Student: One histidine on this target's helical face sits amid isoleucines and phenylalanines, with aspartates close by. The protein is bacteriohemerythrin from Desulfocurvus, possibly just one domain of it, and the binder is a nanobody.

The target sequence is: MPRIEWNDSLKLGVAKLDKQHEKLVGLMNDLFDACTQGRGADVVEEAIFEAHDYIDYHFTSEQRLMEEYEYPDLGEHVDEHDDYIVQAADDFAVLREGAGDEAREVLERLTGWWVEHIGGPDRGLADFLRAQGLK

The starting nanobody, numbered sequentially rather than by an antibody scheme, is: QVKLEESGGGLVQAGGSLRLSCAASGSRFLFKSMGWFRQAPGKEREFVADIRRIAGFTYYADSVKGRFTIYRDNYKNTVYLQMNSLKPEDTAVYYCNAVEGGDDPEYWGQGTQVTVSS

Predicted structure:
């Protein structure tokens, strides 16, 4: 799924996470559009920069929440973030080198990860945070 | 505790090459960026190169563009600086730098000497 439809099924009930996830989905969709609409290398580069910068911000913000609330599964959650970072470095490099036959597969990997991560590990985190009283 | 260990410095003839390495340990998280600064005797420490963890964006000082290449192994939390076409002006102590992310502190290595003779 290269474009993500933002809707209530992705909301986790923690305002900070929901706001950041909505922004992330928007940036992932902007990246997909930049790569598929023939906008030129400068537009693709800007979309990649904005996405990578916000991903970094979001992972840092989420990890600080897990530390603050002593989330029991912090280690596994951070491992998933790190795994994404390692794969995404290669995938972004492919996109920055220009649209080739691999662009669709790469975009699907970069963007599709978020639906699964939000609905799984991040939902687990949000459930824990709500139990601690965070809204 | 975060520790940065540089290696790969040494004496080389002008026109030669060296590869610096900096291995990071003690961090729970991958560093947002890792890079290199250098300081020649009697001069200010100056930026050399930097690389981001996610999309591999690289930044270079004008004085090293085209001659130096920075790259990173996120699995090992290690950054490398390939230095080609070295000049006597590149002689300096090279310091590894790492930034953890957000408002988190930055870290510095103890430095490795690079000496380029004519």
């Amino acid at each position: 799924m290269p474009r993500i439809e933002w809707n209530d099924s992705l909301k986790l009930g923690v305002a900070k996470l929901d706001k950041q996830h909505e922004k992330l989905v928007g940036l992932m969709n902007d990246l997909f559009d930049a790569c598929t609409q023939g906008r030129g290398a400068d537009v693709v580069e800007e979309a990649i920069f904005e996405a990578h910068d916000y991903i970094d911000y979001h992972f840092t913000s989420e990890q600080r929440l897990m530390e603050e609330y002593e989330y029991p599964d912090l280690g596994e959650h951070v491992d998933e973030h790190d795994d994404y970072i390692v794969q995404a470095a290669d995938d972004f490099a492919v996109l920055r080198e220009g649209a080739g036959d691999e662009a669709r597969e790469v975009l699907e990997r970069l963007t599709g990860w978020w639906v699964e991560h939000i609905g799984g590990p991040d939902r687990g985190l949000a459930d824990f945070l709500r139990a601690q009283g965070l809204k | 505790q975060v520790k940065l260990e540089e290696s790969g410095g040494g004496l080389v003839q002008a026109g030669g090459s060296l590869r610096l390495s900096c291995a990071a340990s003690g961090s729970r998280f991958l560093f947002k960026s890792m890079g290199w600064f250098r300081q020649a005797p009697g001069k200010e420490r100056e930026f050399v190169a930097d690389i981001r963890r996610i999309a591999g964006f690289t930044y270079y000082a004008d004085s090293v563009k085209g001659r130096f290449t920075i790259y990173r192994d996120n699995y090992k939390n290690t950054v490398y600086l390939q230095m080609n076409s070295l000049k006597p002006e590149d002689t300096a102590v090279y310091y590894c730098n790492a930034v953890e992310g957000g408002d988190d502190p930055e870290y510095w290595g103890q430095g490795t000497q690079v000496t380029v003779s004519s």

How do they meet?

Tutor: Every structure and outcome we discuss is computed, not measured. That histidine is the target's H52, and the binder's CDR2 residues I54, A55 and F57 gather around it. Binder R52 and R53 form salt bridges with target D53 and D56. In CDR1, F29 and L30 rest on the helices while R28 pairs with target E67. Each step edits the best design so far, the parent.

Student: Does F29->W with F57->L improve binding?

Tutor: No, predicted binding is worse. In the parent, F29 lies against target Q63, E67 and V78, and F57 spans target E45, I48, F49, H52 and R96. The variant has no reliable placement, so I can't say whether the larger ring or the lost ring is responsible.

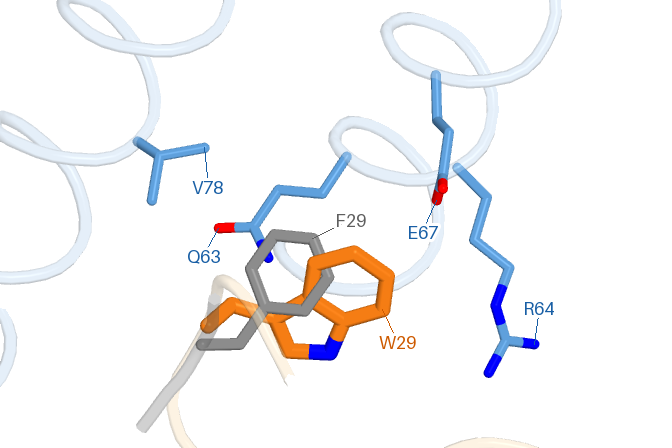
F29->W near target Q63, R64, E67 and V78, with the old side chain gray, the new one orange and target residues blue. In every panel, a dashed line is a polar contact in that particular model; some don't hold up in repeat predictions, and the text doesn't count them.

Student: Is the nanobody a worse binder after L30->P?

Tutor: Yes, it is predicted to bind worse. L30 lies against target D82 and I85, and with proline the complex becomes uncertain. Proline has less reach and restricts the backbone, so it may both give up that packing and distort CDR1.

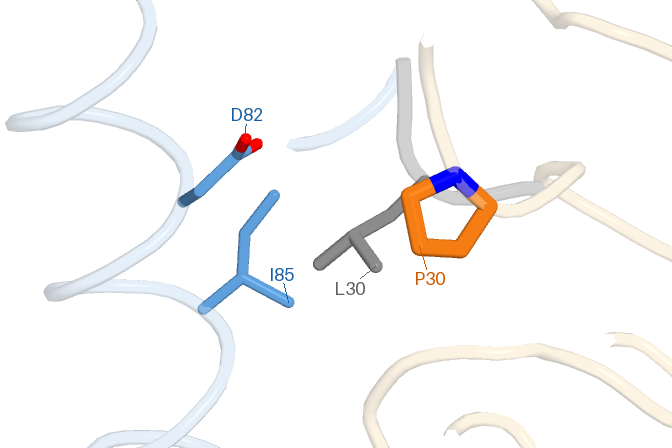
L30->P beside target D82 and I85.

Student: If F29->R with A55->Y were built, would it beat the parent?

Tutor: Probably not; it is expected to fall short. No dependable pose emerges. Arginine replaces the ring over target V78 with a flexible charge. Tyrosine adds bulk where little A55 fits against target H52 and F92, its backbone hydrogen-bonded to target R96. Crowding is plausible, but either edit could be responsible.

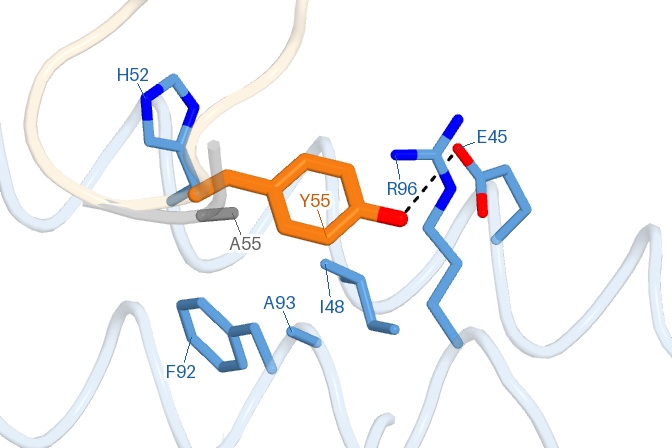
A55->Y among target I48, H52, F92 and R96.

Student: Does R53->H with G102->Q help?

Tutor: No, modelled binding declines. R53 pairs with target D56 and leans on target I85, whereas G102 in CDR3 only grazes target T60. Histidine is shorter and mostly uncharged, so I suspect a lost salt bridge, though the variant's position is too uncertain to confirm it.

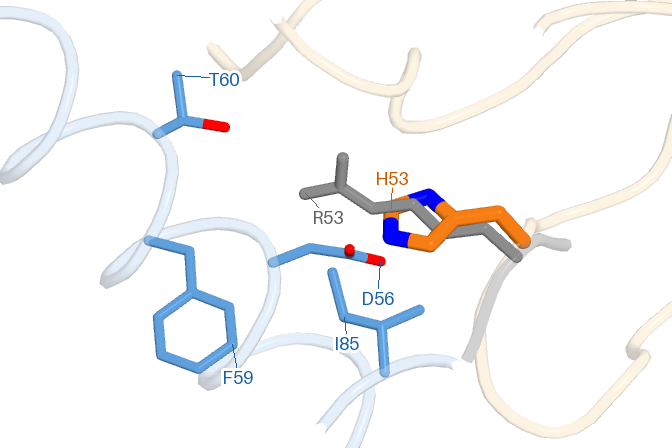
R53->H near target D56, F59, T60 and I85.

Student: Do G56->P and F57->I leave us with a worse binder?

Tutor: Yes, the prediction is worse, with no settled pose. Binder G56 merely brushes target R96, but proline could strain the CDR2 turn. Isoleucine, branched near its backbone, may also fit poorly where F57's flat ring meets target F49 and H52. The effects can't be separated.

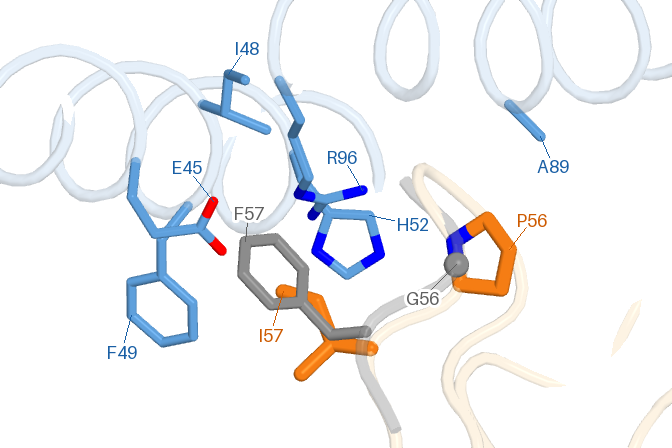
G56->P and F57->I near target I48, F49, H52 and R96.

Student: Would a G101->S variant outdo the parent?

Tutor: Probably not; they are predicted to be even. Glycine at this CDR3 position hardly reaches target T60, while serine rests against it and makes a hydrogen bond. That bond may simply replace one with water, for little net gain. The parent stays.

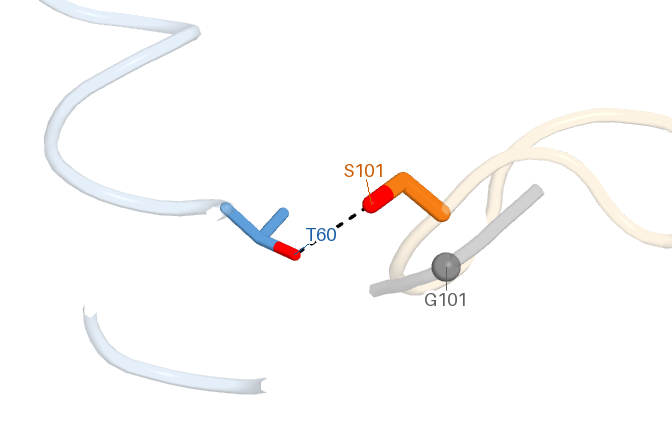
G101->S beside target T60.

Student: Does R53->K with D104->E improve binding?

Tutor: No, computed binding is worse, and the nanobody can't be placed with confidence. D104 in CDR3 has no persistent partner in the parent. Lysine keeps R53's charge, but lacks the broad guanidinium group that may suit target D56. That is a suspicion, since neither edit appears alone.

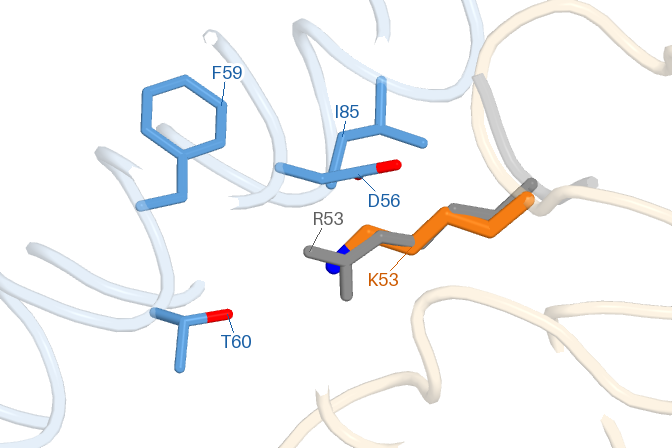
R53->K near target D56, F59, T60 and I85.

Student: Is binding worse after K32->H and F57->I?

Tutor: Yes, it is predicted to be worse, again without a trustworthy pose. K32 in CDR1 only skims target D56, though histidine would weaken any charge attraction there. Isoleucine again removes the ring beside target F49 and H52. Its recurrence makes it suspect without proving anything.

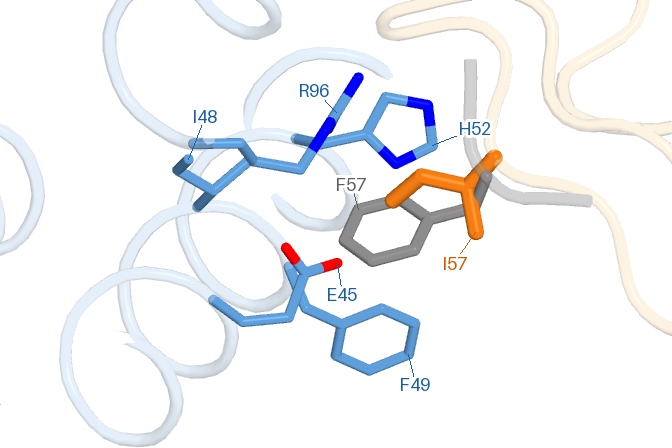
F57->I against target E45, I48, F49, H52 and R96.

Student: Suppose F29->Y with A55->V were made. Would it beat the parent?

Tutor: Probably not; the prediction puts it behind and leaves its docking unresolved. Tyrosine keeps the ring over target Q63, E67 and V78, adding a hydroxyl. Valine adds branching next to target H52 and F92. Even that much bulk may crowd position 55, but the hydroxyl could also matter.

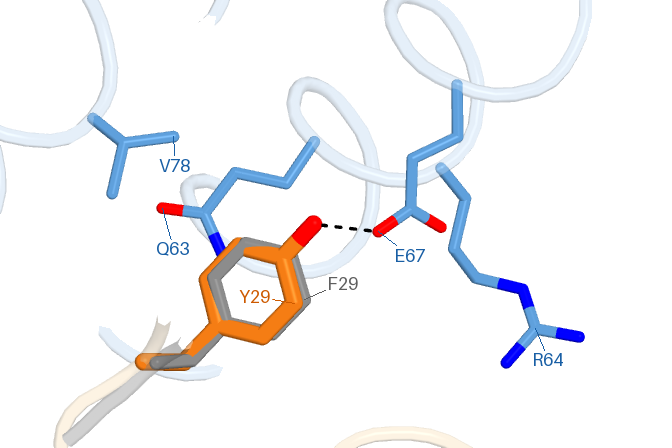
F29->Y near target Q63, R64, E67 and V78.

Student: Does F29->W with G102->Q improve binding?

Tutor: Yes, predicted binding improves, and this becomes the parent. W29 meets target Q63, E67 and V78 just as phenylalanine does, perhaps covering them more fully. Position 102 goes from grazing target T60 to a backbone hydrogen bond with target R64, so glutamine may act by shaping the loop. Neither edit gets sole credit. Both also appear in earlier losing pairs, which shows how much the accompanying edit can matter.

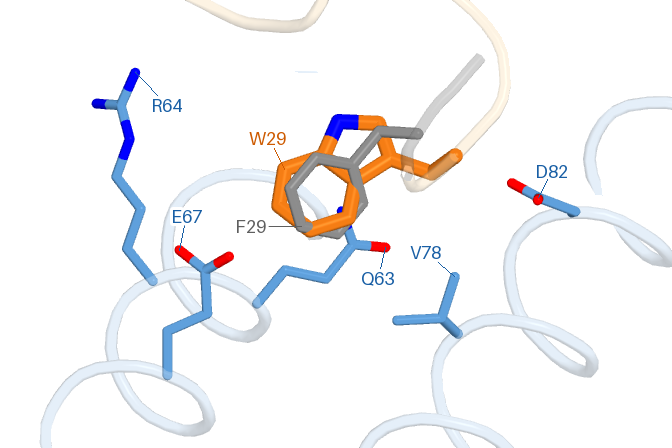
F29->W near target Q63, E67, V78 and D82.

Student: Is the nanobody worse after G101->R?

Tutor: No, it is predicted to bind far better, and we carry R101 forward. Glycine scarcely touches target T60 and R64. Arginine lies along T60 and forms a salt bridge with target E67, while binder R28 loses its own bridge to E67. The gain comes despite the like charge of target R64 nearby. Length and charge together probably give CDR3 a hold that serine could not.

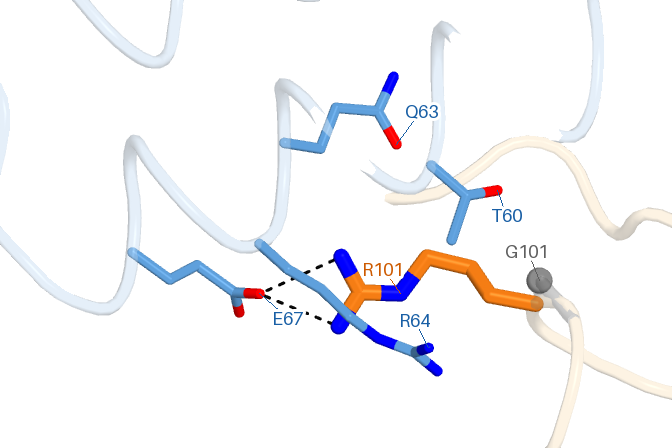
G101->R among target T60, Q63, R64 and E67.

Student: Would R28->P with I54->A beat this parent?

Tutor: Probably not; it is expected to fall far short, with no credible pose. R28 now just brushes target V78, whereas I54 nestles among target H52, I55, D56 and I85. Alanine would leave much of that space empty, which seems the likelier cause, although proline could also disturb CDR1.

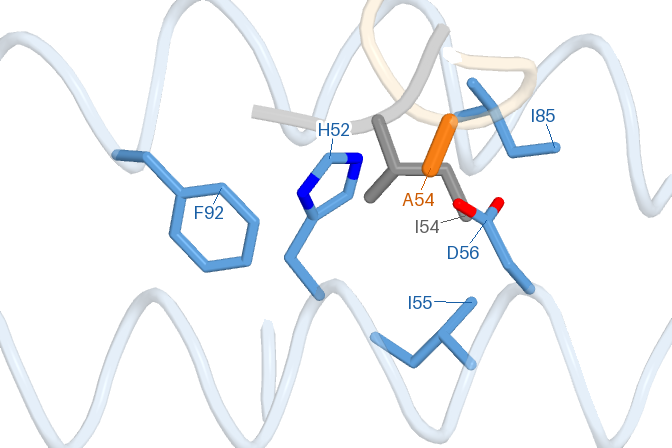
I54->A among target H52, I55, D56, I85 and F92.

Student: Does A55->L help?

Tutor: No, it makes predicted binding far worse, and this time the edit stands alone. The parent's alanine tucks against target H52 and F92, with its backbone bonded to target R96; leucine yields no convincing complex. Together with the tyrosine and valine variants, this suggests there is room only for a small side chain.

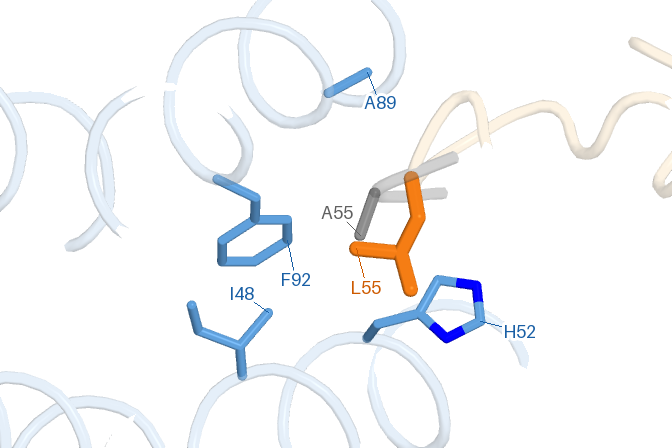
A55->L near target I48, H52, A89 and F92.

Student: Is binding worse with L30->M and Y59->W?

Tutor: No, it is modelled as better, and both edits join the parent. Leucine at this stage rests only on target D82, while flexible methionine also reaches target I85. In CDR2, Y59 hardly meets target F49, but the larger tryptophan settles against it. Binder A55 loses its packing on target H52. Added nonpolar contact plausibly outweighs that, though I can't divide the credit.

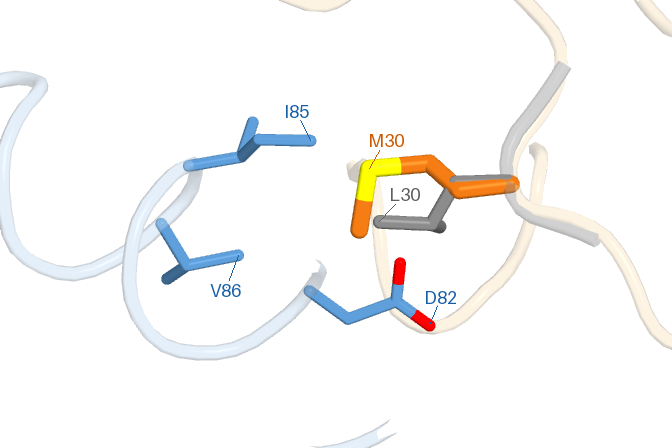
L30->M beside target D82, I85 and V86.

Student: If G56->A with F57->L were built, would it come out ahead?

Tutor: Probably not; the two are predicted to be about even, so the parent stays. A56 brushes target A89 as well as R96. L57 keeps target F49, H52 and R96 but lets go of E45 and I48, and binder R52 loses its salt bridge to target D53. The contacts don't explain why those losses cost so little. Evidently a ring at 57 is not essential in this setting.

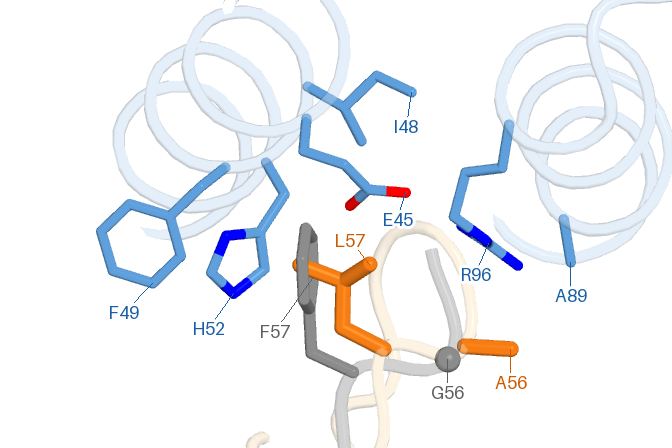
G56->A and F57->L near target I48, F49, H52, A89 and R96.

Student: Does R28->S with F57->I improve binding?

Tutor: No, predicted binding is far worse, and no firm pose results. R28 only grazes target L74 here, so suspicion falls on replacing F57's broad contact around target F49 and H52. Every variant with I57 loses, while leucine can be tolerated. Branching next to the backbone may be the difficulty, but isoleucine never appears alone.

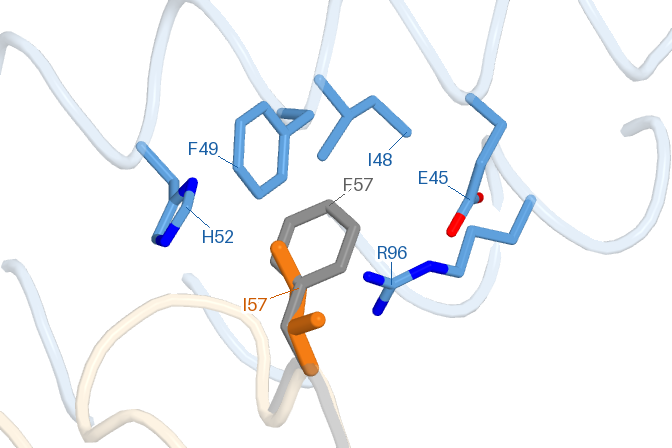
F57->I, with the variant laid onto the earlier design's pose, near target E45, I48, F49, H52 and R96.

Student: Is the nanobody worse after W29->N and R101->N?

Tutor: Yes, it is predicted to bind far worse. N29 only skims target Q63 and V78, where tryptophan covers both and E67. N101 still rests on target T60 but has no salt bridge to E67. Elsewhere, binder K32 loses a salt bridge the parent makes with target D56, and framework Y75 loses a hydrogen bond to target D83. Binder M30, I54 and A55 gain packing on target V86, F92 and H52 respectively, yet that doesn't compensate. The short, neutral side chains probably loosen the hold around E67, in shares I can't separate.

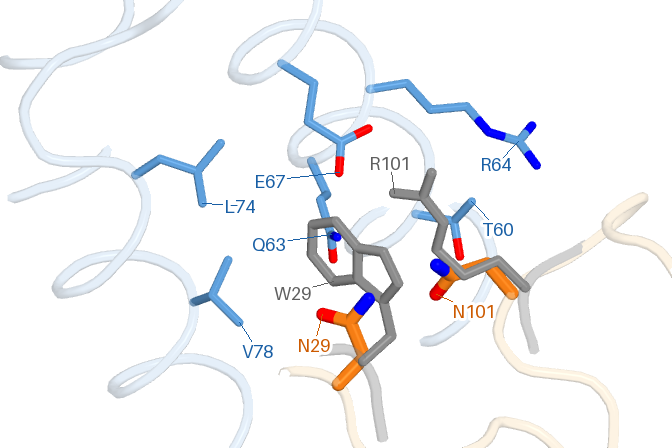
W29->N and R101->N near target T60, Q63, R64, E67 and V78.

Student: Which design is best overall?

Tutor: The one carrying F29->W, L30->M, Y59->W, G101->R and G102->Q. It is predicted to bind far better than the start, with a confidently modelled interface.

Its sequence is: QVKLEESGGGLVQAGGSLRLSCAASGSRWMFKSMGWFRQAPGKEREFVADIRRIAGFTWYADSVKGRFTIYRDNYKNTVYLQMNSLKPEDTAVYYCNAVERQDDPEYWGQGTQVTVSS

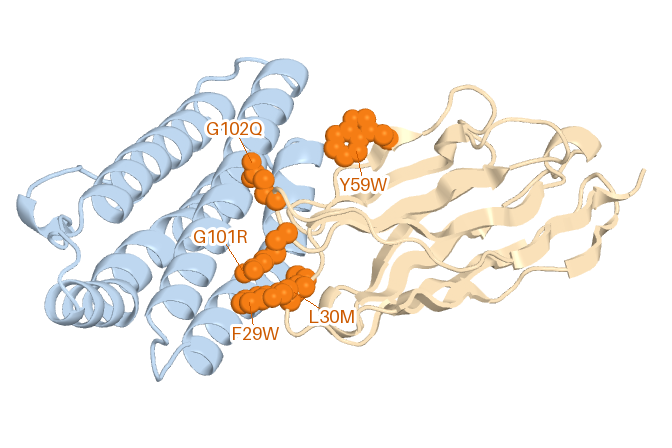
The whole final complex, with the target pale blue, the binder pale orange and side chains that differ from the start as orange spheres.

Student: So what does this target want from a binder?

Tutor: The predictions favor a close nonpolar fit around target H52, with isoleucine at binder position 54, small alanine at 55, and phenylalanine at 57, where leucine can be tolerated. They also favor tryptophan at 59 against target F49, tryptophan at 29 over target Q63, E67 and V78, and methionine at 30 reaching target I85, although each arrives with another edit.

Around that packing, they favor positive side chains facing the target's acids: binder R52 at D53, K32 and R53 at D56, and R101 at E67, the clearest gain from a single edit. Target R64 is met by a backbone hydrogen bond involving binder Q102 and a salt bridge from binder D104.

They argue most directly against leucine at 55 and proline at 30. With less certainty, because the edits come in pairs, they discourage other bulk at 55, isoleucine at 57, proline at 28 or 56, shrinking I54, replacing R53, and short polar side chains at 29 and 101 together.